A single arginine stands at one end of an otherwise largely hydrophobic site on a DUF6565 domain-containing protein from Aureispira. This protein, possibly represented here by just one domain, is the target of an 86-residue minibinder. All structures and binding outcomes below come from computational prediction, and none has been measured experimentally.

Target sequence: MRSITSICTYLFVSCYLLMVASCSNFISCGGDKDTFINNFYAFVEEIRAEQKNGTIPADQWEKYDEQFNKLTNECYPQFEADLNTNDQLGVATCVGFYFYAKYGLTAVLKLAQTDAAIKKILLEIDYTVLLNMAKEIVNNPEEIHKIMGDLEKRYGN

Starting binder sequence: MSKKEKKKKEKLDKIYEKLMKDLAELVEDLEKLQKSKNKFDKNLDKGSATDEEAIKVIKNQDKVFETLSKVILDYVQLDTVIEDDD

The two are predicted to dock like this:
């Protein structure tokens, strides 16, 4: 069952690459897909850090919404043809981070009501690859438990 | 195990169970989408595709989007709890 390691690599490599992104405060789309993805991740991480410091006021959310709209409506289309499936999942995860940060537990409902440009990011994921990945995780749940345990050990001291 | 660590573990277990449930639903939704798209594409090639078949593909795409959104947000929630130092 070597394919379980490959699935876990897809899920965690996408998120791990985002985690090692620079914390620079860039709104620019970047010069290439990797810079774009790193900028998106740094943007959502800035918001998560600000939330730990207190309630983000409404006028700051307006500025974040403008930046988010640029990343999803202006920047993503510039690079979408260059993204592999892992990149696509990474961008979709950044969208998820933003919605969860802004809406908390109601994020699923808000994402369902979102605009076509944001929906396109999730809809452009290769569904054949996604189906194969999802099947392997569902059929081998003990391996995801093991990965979750490794993550707890890394962070849960 | 401290009360704080026990509470964090209970949160992680609950989110994990929801993630696995939503992943299983995603598999079903993707299989339904694949079947409906294959039928529509085949009939389109024959010149016999119907509006009902096209609507079914669209409905299945909408369901996949809904379930995929849940899976992504389950993962984001899981990551958030893991990173939480509370």
């Amino acid at each position: 069952m070597r394919s379980i390691t490959s699935i876990c690599t897809y899920l965690f490599v996408s998120c791990y690459l985002l985690m090692v992104a620079s914390c620079s405060n860039f709104i620019s789309c970047g010069g290439d897909k990797d810079t774009f993805i790193n900028n998106f991740y740094a943007f959502v991480e800035e918001i998560r850090a600000e939330q730990k410091n207190g309630t983000i006021p409404a006028d700051q959310w307006e500025k974040y919404d403008e930046q988010f709209n640029k990343l999803t409506n202006e920047c993503y289309p510039q690079f979408e043809a260059d993204l592999n499936t892992n990149d696509q999942l990474g961008v979709a995860t950044c969208v998820g981070f933003y919605f969860y940060a802004k809406y908390g537990l109601t994020a699923v409902l808000k994402l369902a009501q979102t605009d076509a440009a944001i929906k396109k990011i999730l809809l452009e994921i290769d569904y054949t690859v996604l189906l194969n990945m999802a099947k392997e995780i569902v059929n081998n749940p003990e391996e995801i438990h093991k990965i979750m345990g490794d993550l707890e050990k890394r962070y849960g001291n | 195990m401290s009360k704080k660590e026990k509470k964090k573990k209970e949160k992680l277990d609950k989110i994990y169970e929801k993630l696995m449930k939503d992943l299983a639903e995603l598999v079903e939704d993707l299989e339904k989408l694949q079947k409906s798209k294959n039928k529509f594409d085949k009939n389109l090639d024959k010149g016999s595709a119907t509006d009902e078949e096209a609507i079914k593909v669209i409905k299945n795409q909408d369901k996949v989007f809904e379930t995929l959104s849940k899976v992504i947000l389950d993962y984001v929630q899981l990551d958030t709890v893991i990173e939480d130092d509370d």

The arginine, target R48, pairs with binder D79 in helix 2, and the binder's helix 1 runs alongside target residues from Y127 to M148. Every substitution is made in the binder and judged against the parent sequence, the best design up to that point.

## Trial 1: F65E and L68V

In helix 2, F65 rests against target K119, L122 and L123, and L68 against L122 and L130. Replacing them with glutamate and valine is expected to reduce affinity. E65 forms a salt bridge with K119 but leaves L123, while V68 only grazes its neighbors. The charge pair probably cannot repay the lost hydrophobic packing.

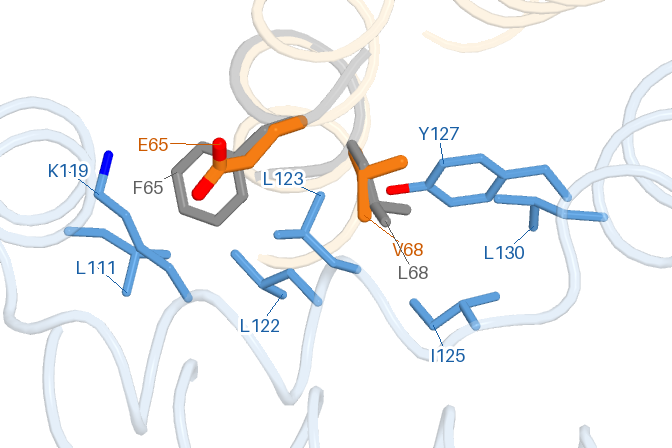
F65E and L68V beside target K119, L122, L123 and L130, with old side chains in gray, new ones in orange and target residues in blue. Only one of the repeated predictions is pictured each time, with dashes for its possible hydrogen bonds; some don't hold up in repeat predictions, and the text doesn't count them.

## Trial 2: L68Y and T80Y

Tyrosines replace L68, next to target L122 and L130, and T80, which touches target Y100. Predicted affinity is essentially unchanged, so the parent sequence stays. Y68 adds target L89 and I125, and Y80 adds R48, F97 and a hydrogen bond to Q51. The rings evidently fit, but their extra contacts bring no net benefit.

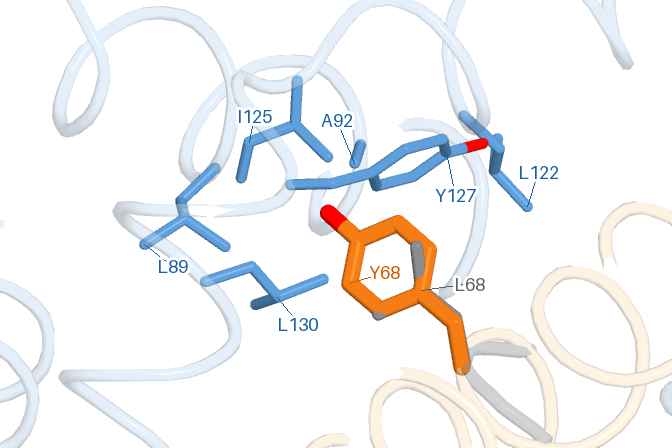
L68Y among target L89, L122, I125 and L130.

## Trial 3: M20V and S69Y

M20 in helix 1 contacts target I144, and S69 in helix 2 contacts L111. Together these substitutions are expected to reduce affinity. V20 scarcely reaches I144, whereas Y69 spreads over target F99, A107, V108, L111 and L122 and hydrogen-bonds to the A107 backbone. Either the shorter side chain or crowding by the ring could be responsible.

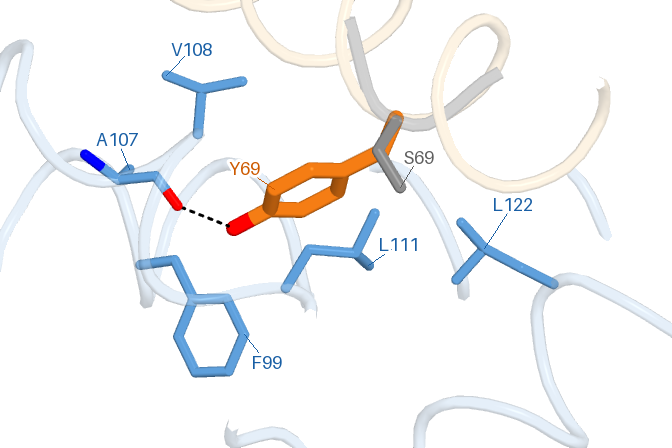
S69Y with target F99, A107, V108, L111 and L122.

## Trial 4: E31I, L73Y and V76M

E31 in helix 1 touches target L131 and forms a salt bridge with K135. In helix 2, L73 lies against target G96, A107 and V108, and V76 against G96, F97 and Y100. This combination is expected to reduce affinity greatly, and no reliable bound structure emerges. Glycine lets a helix approach closely, so larger side chains opposite G96 may force the proteins apart, although the lost salt bridge could also matter.

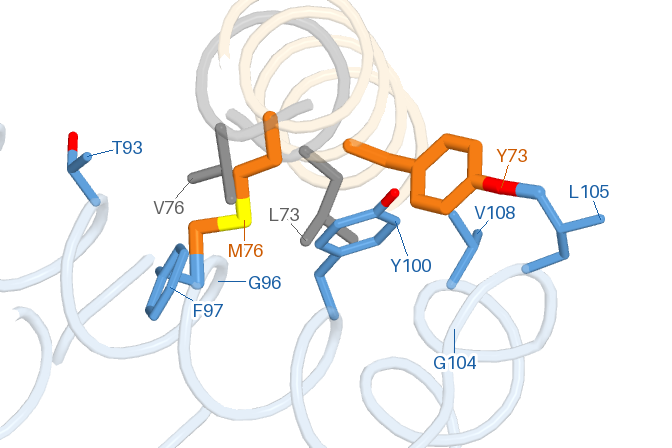
L73Y and V76M near target G96, F97, Y100 and V108.

## Trial 5: L33V, L68F and V76L

L33 in helix 1 contacts target Y127, L68 contacts L122 and L130, and V76 faces G96, F97 and Y100. The substitutions are expected to reduce affinity sharply, and the binder again cannot be placed with confidence. Position 68 has already accepted a ring, so suspicion falls on shortening L33 or on enlarging V76, as trial 4 also does.

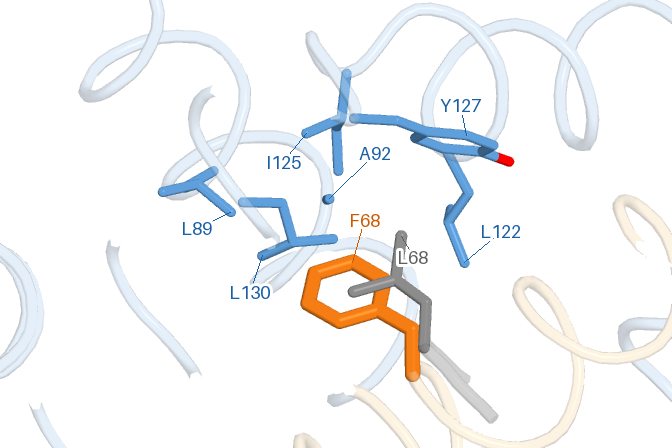
L68F near target L89, L122, I125 and L130.

## Trial 6: L23K and D79Q

L23 in helix 1 touches target I137, while D79 pairs with target R48 and touches F97. A large reduction in affinity is expected. K23 still meets I137, but Q79 only brushes R48 and F97, and binder E83 takes over the salt bridge. Placing a charge against hydrophobic I137 is a plausible cost, though the two effects are not separated.

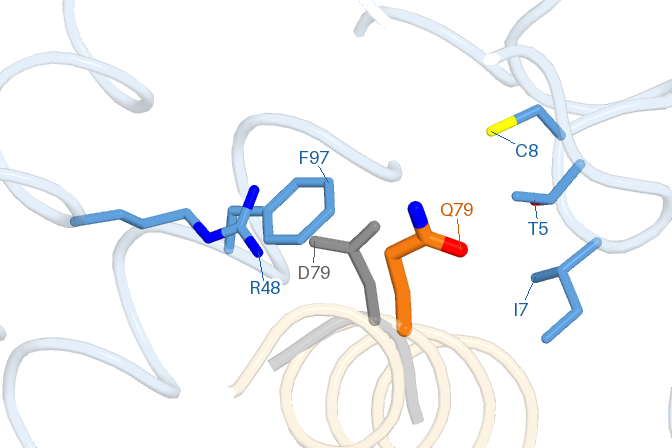
D79Q beside target R48 and F97.

## Trial 7: Y16F, L23I and D79W

Binder Y16 in helix 1 lies against target I144, H145 and M148, L23 against I137, and D79 against R48 and F97. These substitutions are expected to enhance affinity, and all three enter the parent sequence.

F16 keeps the tyrosine's partners, I23 adds target A134 and V138, and W79 gives up R48 to cover F97, L151 and Y155. Elsewhere, binder K8, D13 and D62 gain polar contacts with target E152, H145 and K119, respectively. Broader hydrophobic packing may explain the gain, but no single substitution can claim it.

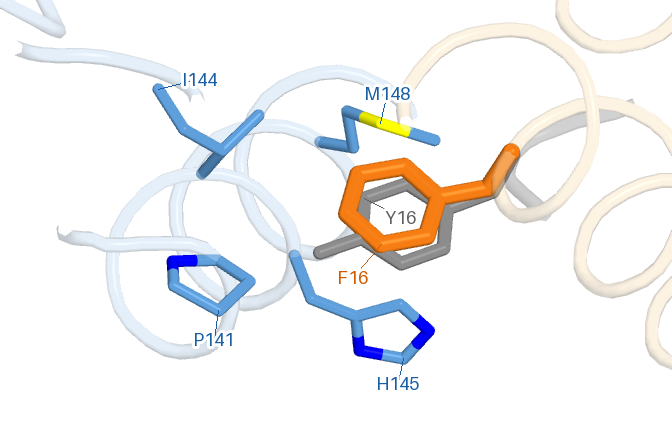
Y16F against target P141, I144, H145 and M148.

## Trial 8: L19I and L68F

L19 in helix 1 has no consistent target contact, and L68 sits against target L122 and L130. Affinity is expected to stay about level, and neither substitution is kept. I19 just grazes target F12, while F68 extends to L89 and I125. As with tyrosine, the extra bulk at 68 appears to be tolerated without reward.

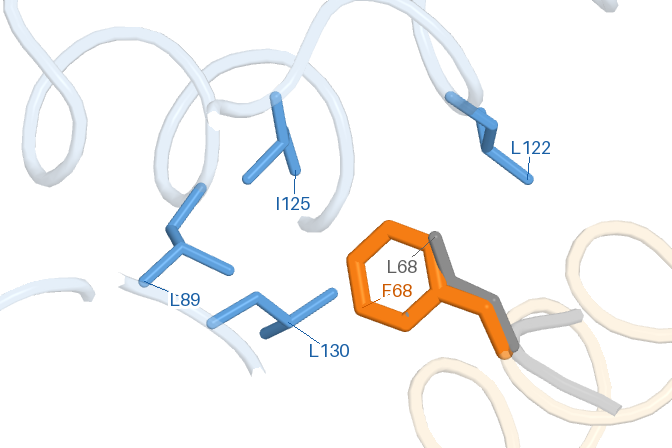
L68F with target L89, L122, I125 and L130.

## Trial 9: L30F and Q34L

In helix 1, L30 fits against target Y127, L130 and L131, and Q34 touches Y127. The pair is expected to reduce affinity substantially. F30 keeps the same partners, L34 slips off Y127, and the binder loses its contacts with target H145 and E152 farther along the helix. A ring too large for position 30 might shift the whole helix.

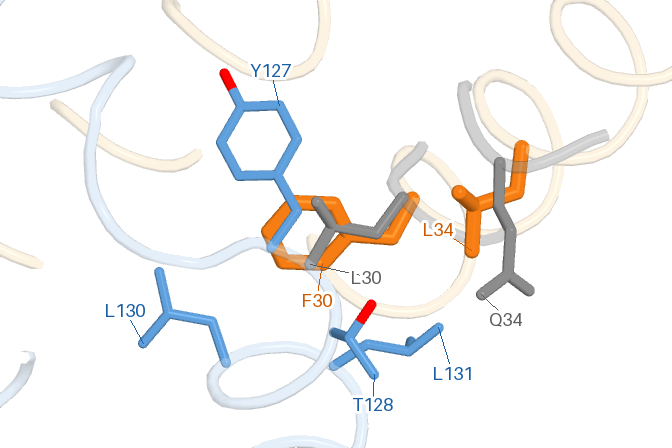
L30F and Q34L beside target Y127, L130 and L131.

## Trial 10: F40Y, Q77E and E83N

F40 in helix 1 makes no lasting target contact, Q77 in helix 2 touches target Y100, and E83 now pairs with R48. Little change in affinity is expected, and the parent sequence stands. Y40 remains off the interface, E77 stays on Y100, and N83 loses the salt bridge. Pairing with R48 therefore seems dispensable here.

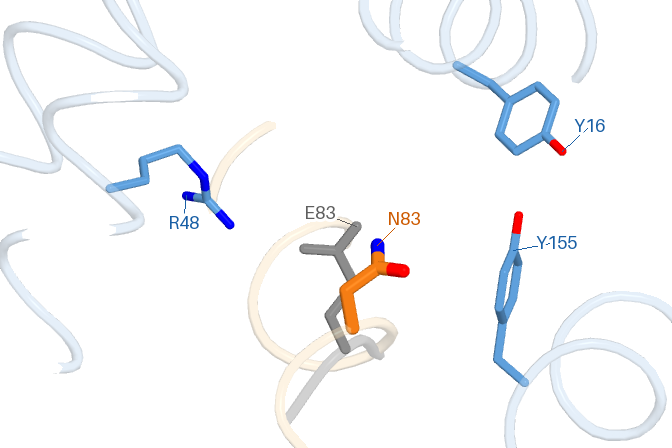
E83N near target R48 and Y155.

## Trial 11: Q34L, Y75F and W79D

Q34 touches target Y127, Y75 in helix 2 touches T93, and W79 covers F97, L151 and Y155. Predicted affinity holds about steady, so nothing is carried forward. L34 contacts target Y127 and L131, F75 stays on T93, and D79 regains R48.

Tryptophan is thus not essential at 79, although its companions could mask a loss. The tolerance of Q34L here also points to L30F as the likelier problem in trial 9.

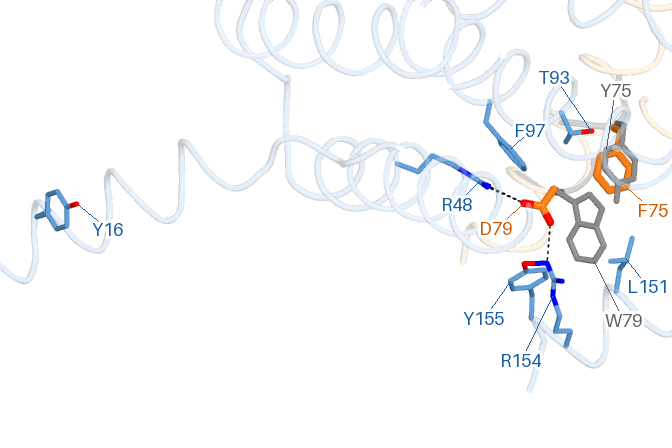
W79D and Y75F with target R48, T93, F97, L151 and Y155.

## Trial 12: F16I and L68F

F16 spans target I144, H145 and M148, and L68 contacts L122 and L130. This pairing is expected to reduce affinity. I16 retains only M148, while F68 makes the same contacts as in trial 8, where it is tolerated. Losing the broad ring at 16 is the more likely cause.

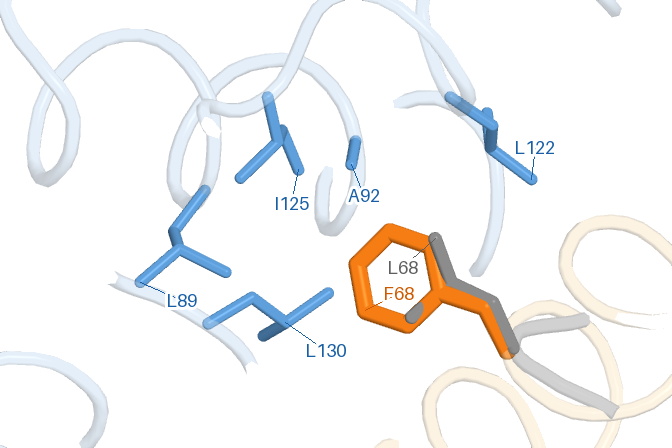
L68F amid target L89, A92, L122, I125 and L130.

## Trial 13: Q34N, D62N and E83F

Q34 touches target Y127, while D62 and E83 in helix 2 form salt bridges with K119 and R48. Affinity is expected to be reduced. N34 leaves Y127, N62 has no stable partner, and F83 only skims target R48 and K52. Several small losses may add up, with the poorly packed ring offering little in return.

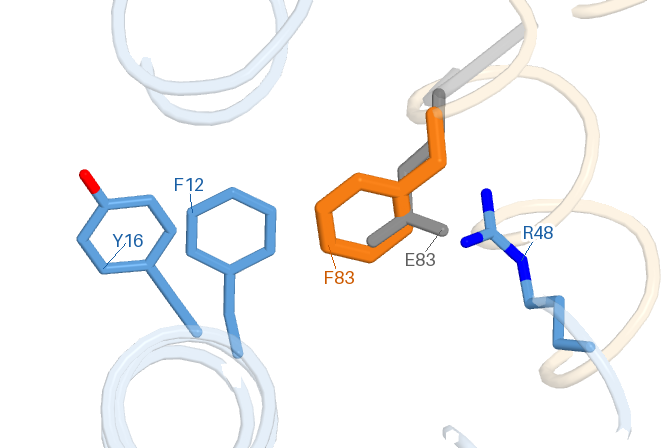
E83F near target F12, Y16 and R48.

## Trial 14: F65T and Y75W

F65 lies on target K119, L122 and L123, and Y75 on T93. No appreciable change in affinity is expected, and the parent sequence is retained. T65 keeps only L123, while W75 moves onto target I147, M148 and L151. A gain at 75 may be offsetting a loss at 65.

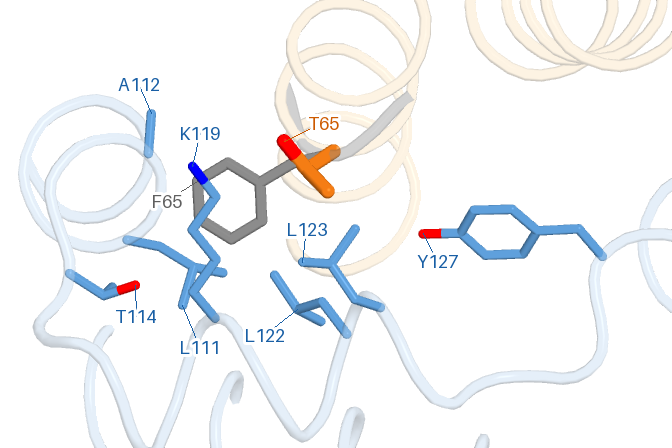
F65T beside target K119, L122 and L123.

## Trial 15: D13K and E31M

In helix 1, D13 hydrogen-bonds to target H145, and E31 touches L131 and pairs with K135. The substitutions are expected to reduce affinity severely. K13 shifts to target M148, and M31 keeps its neighbors but cannot form the salt bridge. Trial 10 loses the D13 hydrogen bond without evident cost, which suggests that the missing E31 charge or the added lysine is responsible.

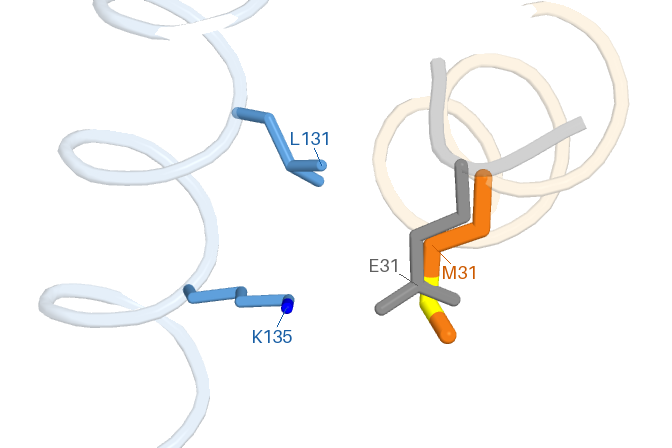
E31M next to target L131 and K135.

## Trial 16: Y75F and I82K

Y75 touches target T93, and I82, near the end of helix 2, touches E152. Together the substitutions are expected to enhance affinity, and both join the parent sequence. F75 keeps T93 and adds target I144, I147, M148 and L151, while K82 hydrogen-bonds to H145.

Without its hydroxyl, the ring may settle more easily into this hydrophobic patch. In trial 11, however, F75 reaches only T93, so the benefit may depend on W79 or K82.

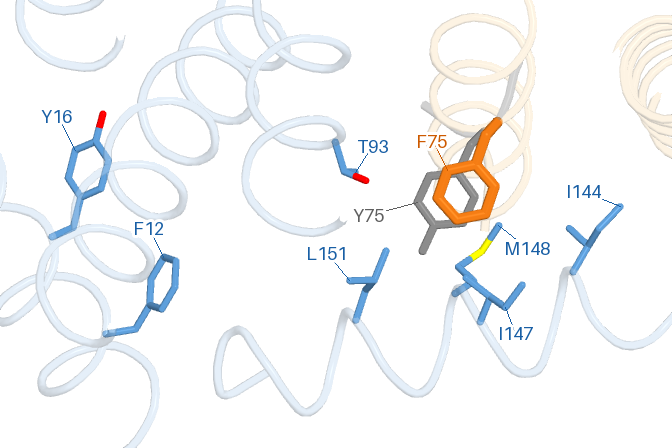
Y75F among target T93, I144, I147, M148 and L151.

## Trial 17: D62N, F65L and E83M

D62 pairs with target K119, and F65 contacts A112, K119, L122 and L123. E83 pairs with target R48 but also lies near the like charge of E152. Affinity is expected to remain much the same, and the parent sequence stays. Both salt bridges disappear, L65 keeps all its partners except A112, and M83 rests on E152. Leucine seems sufficient at 65, and relief of repulsion may offset the lost charge pairs.

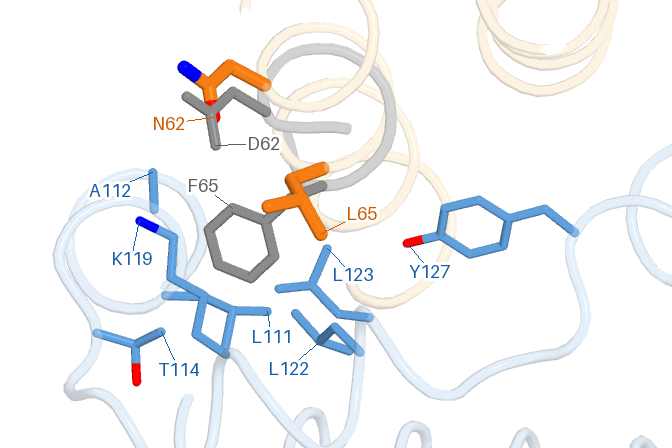
F65L and D62N with target A112, K119, L122 and L123.

## Trial 18: M20Q and D62W

M20 now lies against target I137 and P141, and D62 pairs with K119. These substitutions are expected to reduce affinity, so neither is kept. Q20 loses I137, and W62 leans on K119 without a salt bridge. Since trial 17 tolerates losing that bridge, the polar amide at 20 or the bulk at 62 is the more probable cause.

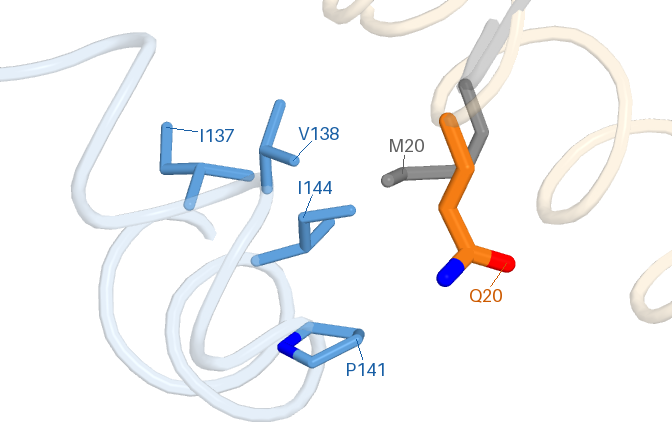
M20Q near target I137, P141 and I144.

## What the target favors

The best design comes from trial 16 and carries Y16F, L23I, Y75F, D79W and I82K. It is expected to have much higher affinity than the starting binder, and its interface is predicted with confidence.

Final binder sequence: MSKKEKKKKEKLDKIFEKLMKDIAELVEDLEKLQKSKNKFDKNLDKGSATDEEAIKVIKNQDKVFETLSKVILDFVQLWTVKEDDD

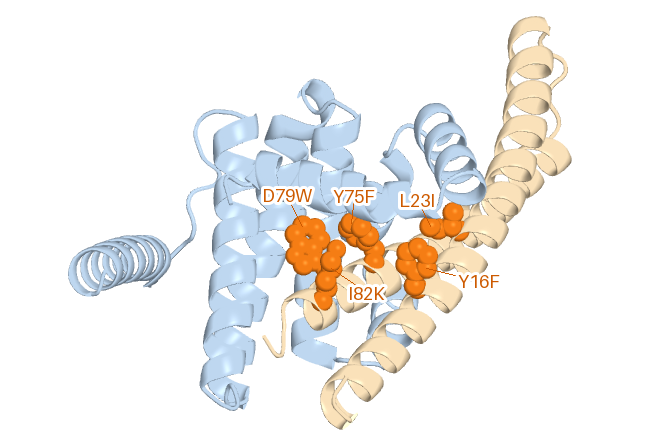
The final complex, with the target in pale blue, the binder in pale orange and side chains that differ from the start as orange spheres.

The predictions favor closely fitted hydrophobic side chains along both binder helices. Helix 1 suits an aromatic ring at 16 against target P141 and I144, methionine at 20 and isoleucine at 23 against I137, and leucines at 30 and 33 against Y127. Glutamate at 31, opposite target K135, is the charge most worth preserving, although it is never tested alone.

On helix 2, positions 65 and 68 suit leucine or phenylalanine against target L122, and L73 and V76 are best left at their present size opposite G96. The favored arrangement near the helix end has F75 and W79 covering target M148 and L151, with K82 at H145. Salt bridges to target R48 and K119 appear optional.

Because the substitutions come in groups, the cautions are inferences. The predictions discourage added bulk at 30, 73 and 76, shorter side chains at 16 and 20, and polar or charged groups against target I137. Extra contacts alone, such as those made by rings at 68, 69 and 80, do not ensure higher predicted affinity.